The target is a DinB superfamily protein from Cyclobacterium.

Target sequence: MYPIGRFQQPKSISLEALSSAILGIHRFPEAVAGLLTDLPEERLDSRYRPGGWTIRQLVHHLADSHMNAYMRFKLALTEETPVIKPYKENHWAALADSKLGIDVSVQLLAGIHERWCFLMQNMDESQWIRRFFHPEQKQSIALNVSALAYDWHGRHHLAHIRLAKLSK

Starting minibinder sequence: GKTFANPYEVMMYAKNEVKGLLSSDHLKELESLLDRALERHPDGNVDFNEAEDLNIYMDFLEVIHDHGSLEEYELLKDYYLSQ

All structures and outcomes here are computed predictions, not measurements.

Under the binder replacements L to I at position 61, Y to A at position 73 and L to V at position 75, predicted affinity goes up. In helix 3, I61 still touches target L163. In helix 4, A73 gives up target L166, V75 has no lasting contact, and K77 newly meets target R49. These contacts do not clearly explain the gain. All three replacements are carried forward.

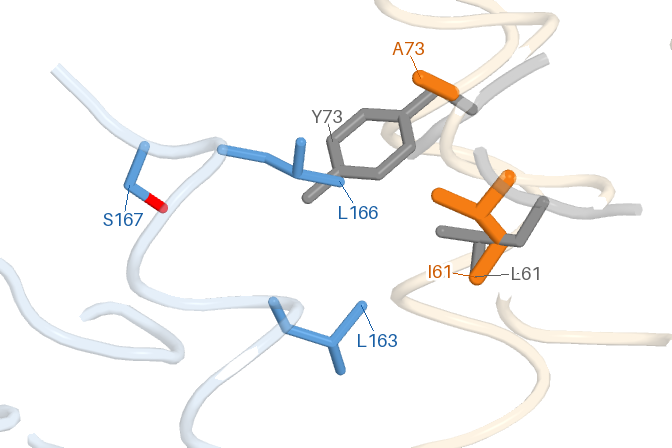
Replacements L to I at position 61 and Y to A at position 73 (old side chains gray, new orange), with target L163, L166 and S167 (blue). The close-ups each come from a single predicted structure, whose polar contacts are dashed; the discussion ignores those that don't recur across predictions.

For A to L at position 51, E to A at position 62 and Y to R at position 80, the prediction is a steep decline from the best design so far. The variant cannot be placed reliably. A62 cannot keep the salt bridge to target R162, and R80 puts a charge where a ring lay against target H156, A159 and L163.

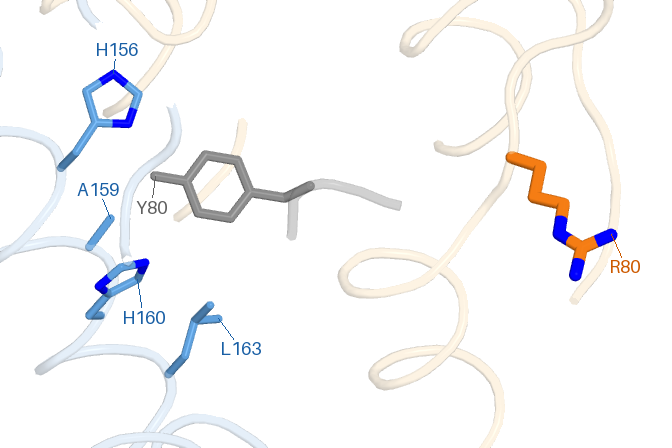
Y to R at position 80, overlaid on the earlier pose, with target H156, A159 and L163.

If L to A at position 54, M to Q at position 58 and K to R at position 77 are introduced, binding is expected to weaken greatly. No dependable binding geometry emerges. Binder L54 and M58 had covered target A159 and its neighbours, so smaller or more polar side chains may erode a hydrophobic patch.

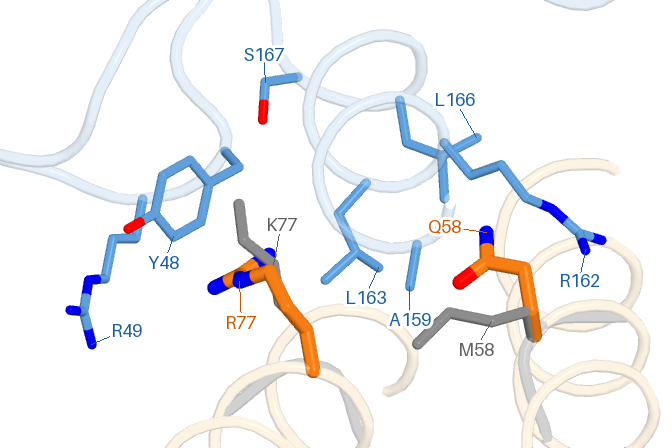
K to R at position 77 and M to Q at position 58, overlaid on the earlier pose, with target Y48, A159 and L163.

Under A to R at position 51, E to L at position 62 and K to H at position 77, modelled affinity drops sharply. Placement is uncertain, but R51 may repel target R155, and L62 cannot pair with target R162. Histidine may also be too short for lysine's hydrogen bonds to target S167 and the Y48 backbone.

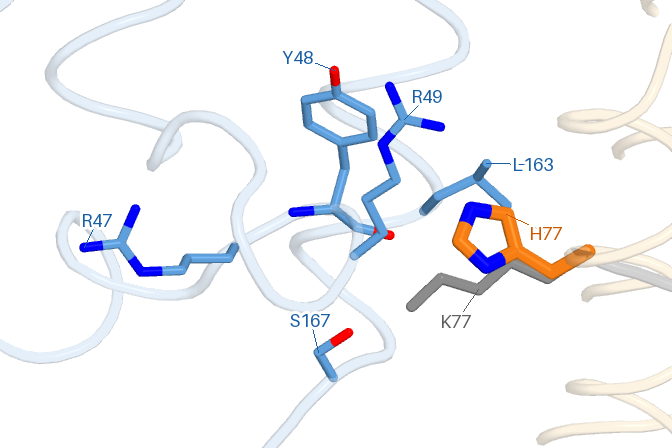
K to H at position 77, overlaid on the earlier pose, with target Y48 and S167.

For M to R at position 58, K to L at position 77 and L to M at position 81, the computed result is a large loss of affinity. The complex is poorly defined. R58 would bring positive charge near target R162, and L77 lacks lysine's hydrogen-bonding amine; either could contribute.

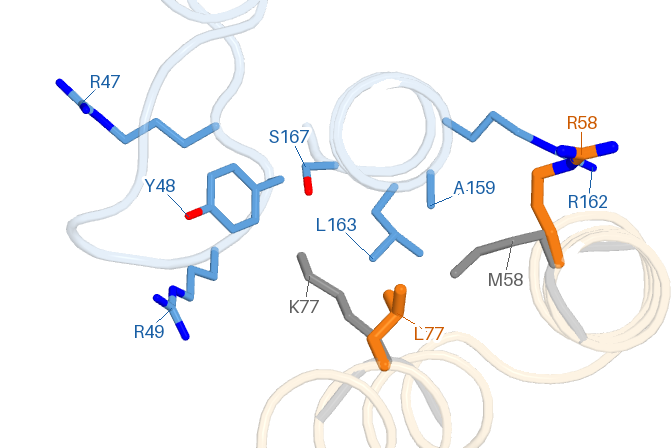
K to L at position 77 and M to R at position 58, overlaid on the earlier pose, with target Y48, R162 and S167.

If L to K at position 38, N to D at position 49 and L to Q at position 70 are introduced, binding is predicted to improve. Loop residue D49 keeps asparagine's contacts with target W152 and R155 and adds a hydrogen bond to target H156. A carboxylate plausibly suits these donors and the nearby positive charge, although its effect is not isolated. K38 has no stable contact, and Q70 only grazes target K168. This variant becomes the best design so far.

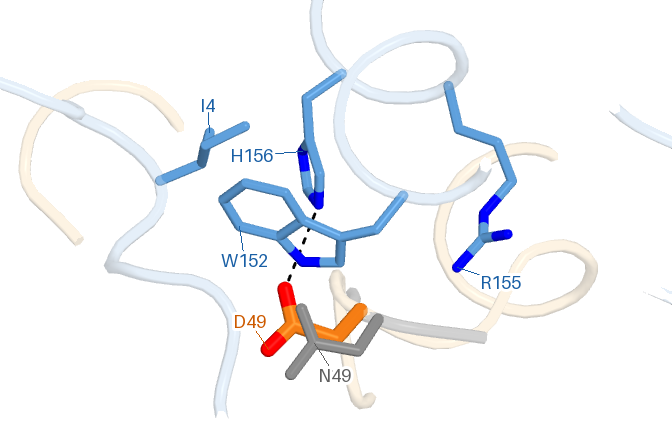
N to D at position 49, with target W152, R155 and H156.

Under F to Y at position 48, E to R at position 62 and L to F at position 81, predicted affinity falls steeply. Binder Y48 keeps the backbone hydrogen bond to target H156, and F81 adds contact with target H160. However, R62 trades the salt bridge to target R162 for likely repulsion, and binder D49 and K77 lose hydrogen bonds to target H156 and S167, respectively.

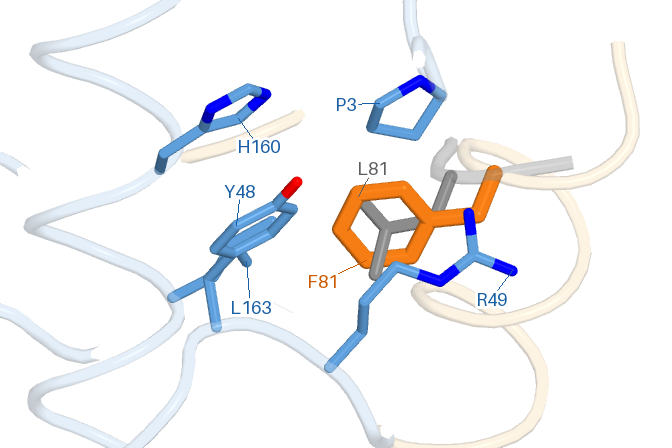
L to F at position 81, with target Y48, R49, H160 and L163.

For N to Y at position 55, E to I at position 62 and Q to I at position 83, predicted affinity lies far below the best design so far. Y55 rests against target R155 instead of hydrogen bonding to target R162, which I62 hardly reaches and binder M58 no longer touches. A new backbone hydrogen bond between I83 and target R6 apparently cannot compensate.

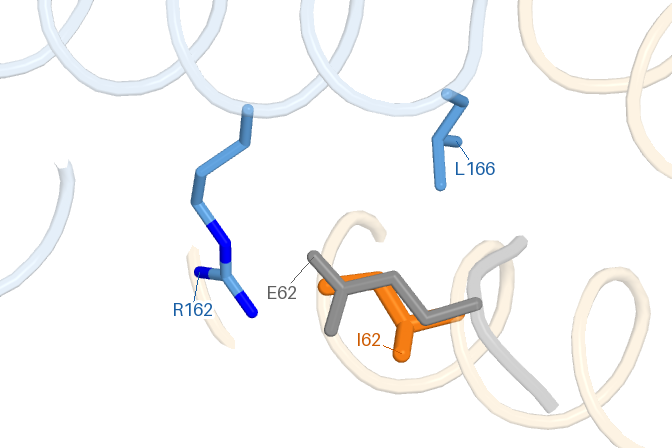
E to I at position 62, with target R162 and L166.

If A to I at position 51, H to I at position 65 and L to Y at position 81 are introduced, modelled binding weakens greatly. The arrangement is unreliable. I65 cannot reproduce histidine's hydrogen bond to the target L166 backbone, and the bulkier I51 and Y81 may crowd the interface.

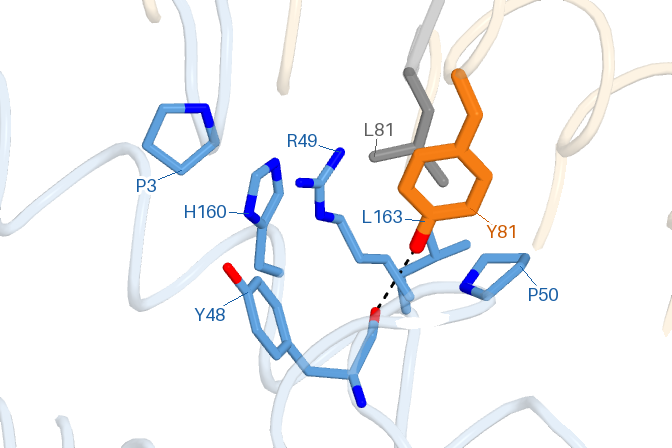
L to Y at position 81, with target Y48, R49 and L163.

Under D to T at position 49, A to S at position 51 and K to M at position 77, computed affinity goes down sharply. S51 still touches target R155, but binder positions 48, 49 and 54 lose interactions with target H156. M77 lies against target L163 and L166 without lysine's hydrogen bonds, suggesting that nonpolar contact is a poor substitute.

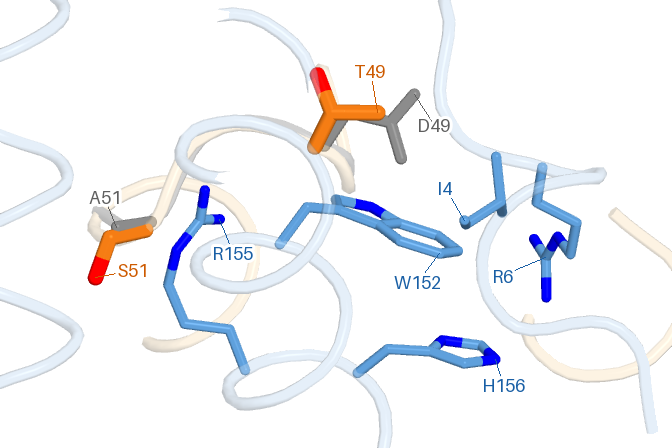
D to T at position 49 and A to S at position 51, with target W152, R155 and H156.

For F to H at position 48, L to E at position 54 and M to F at position 58, the prediction is a large decline in affinity. The new contacts are uncertain. E54 may bury a charge against target A159, and rigid F58 may fit less well than flexible methionine.

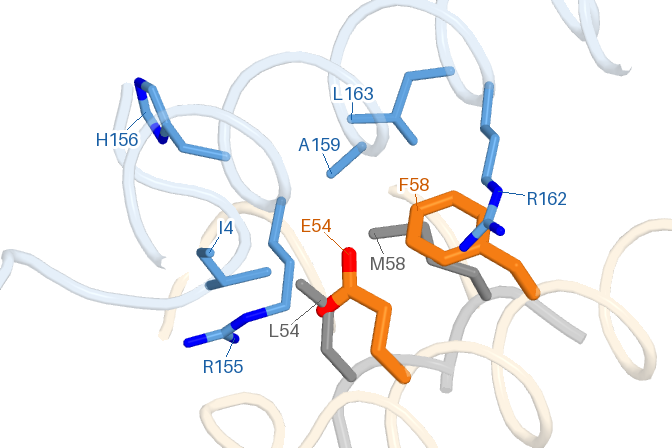
M to F at position 58 and L to E at position 54, with target R155, A159 and L163.

If A to K at position 51, E to A at position 62 and Q to R at position 83 are introduced, binding is expected to be far weaker. R83 gains a hydrogen bond to target H156, but target R162 loses its bonds to binder positions 55 and 62. K51 also sits against target R155, a probably unfavorable pairing of like charges.

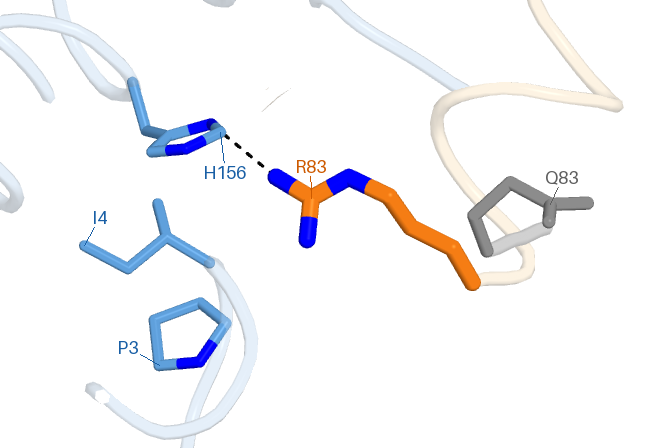
Q to R at position 83, with target P3, I4 and H156.

Under L to N at position 54, D to I at position 59 and L to F at position 81, predicted affinity drops heavily. The binder has no trustworthy placement. I59 removes a salt bridge to target R162, and polar N54 probably covers target R155, H156 and A159 less well than leucine.

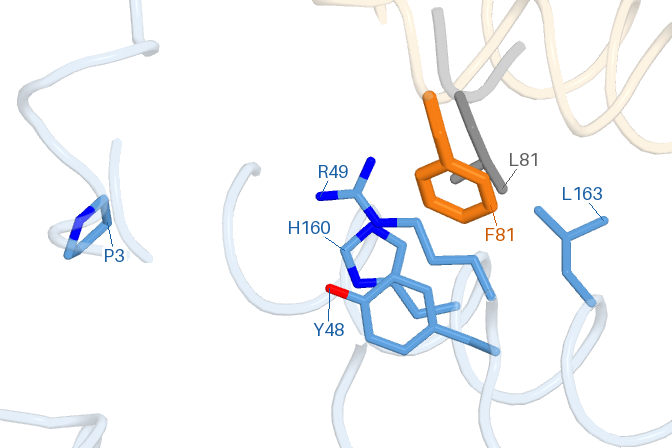
L to F at position 81, with target Y48, R49 and L163.

For F to E at position 48, L to Y at position 54 and Y to R at position 80, computed affinity falls far short of the best design so far. The binding mode is unresolved. Binder F48, L54 and Y80 all contacted target H156, so the replacements may disturb the fit around it.

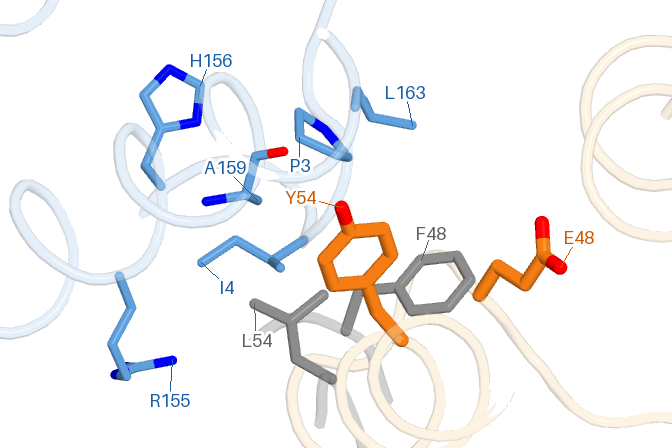
L to Y at position 54 and F to E at position 48, with target R155, H156 and A159.

If M to D at position 58, D to W at position 59 and L to F at position 81 are introduced, predicted binding weakens severely. No convincing complex results. Moving the acid from position 59 to 58 probably sacrifices both a salt bridge to target R162 and methionine's cover of target A159 and L163.

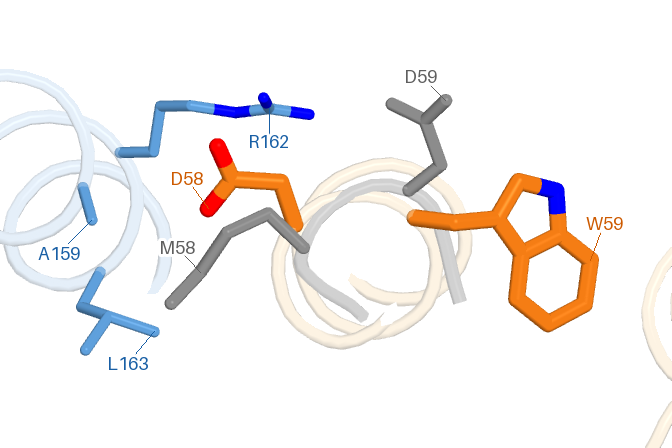
M to D at position 58 and D to W at position 59, overlaid on the earlier pose, with target A159, R162 and L163.

Under D to N at position 49, I to L at position 61 and V to L at position 75, modelled affinity goes down steeply. Each replacement restores a starting residue. L61 still meets target L163 and L75 has no lasting contact, but target H156 loses its hydrogen bond to position 49 and its contact with binder L54. This supports a role for D49 without isolating it.

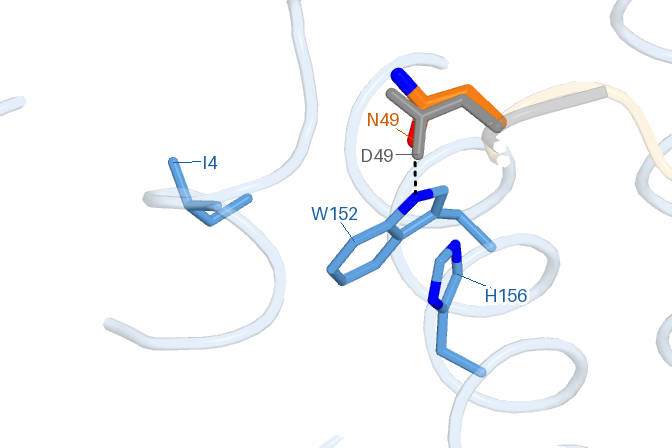
D to N at position 49, with target W152 and H156.

The best design overall carries K38, D49, I61, Q70, A73 and V75. It is predicted to bind far better than the start, through a confidently modelled interface.

Final sequence: GKTFANPYEVMMYAKNEVKGLLSSDHLKELESLLDRAKERHPDGNVDFDEAEDLNIYMDFIEVIHDHGSQEEAEVLKDYYLSQ

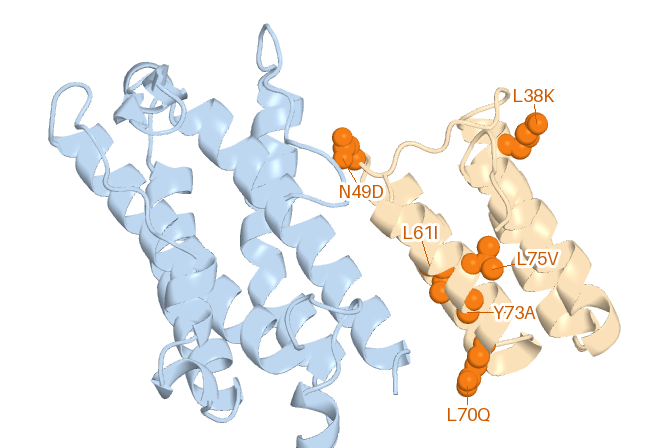
The final complex, with the target pale blue, the binder pale orange and side chains that differ from the start as orange spheres.

The predictions favor a binder that covers the target helix from W152 to L166 with a hydrophobic center and polar edges. Binder L54, M58, I61, Y80 and L81 surround target A159 and L163, with small A51 beside target R155. Acidic D59 and E62, joined by N55, engage target R162, while D49 hydrogen bonds to target W152 and H156. Binder Y80 and the F48 backbone also bond to that histidine, H65 to the target L166 backbone, and the long K77 side chain to target Y48 and S167.

Because replacements come in groups, individual preferences remain inferences. The predictions disfavor removing the acids at positions 49, 59 and 62, placing positive charge beside target R155 or R162, putting polar or aromatic residues at position 54 or 58, and replacing A51, K77, Y80 or L81. New contacts at position 81 or 83 do not appear to offset losses at target R162.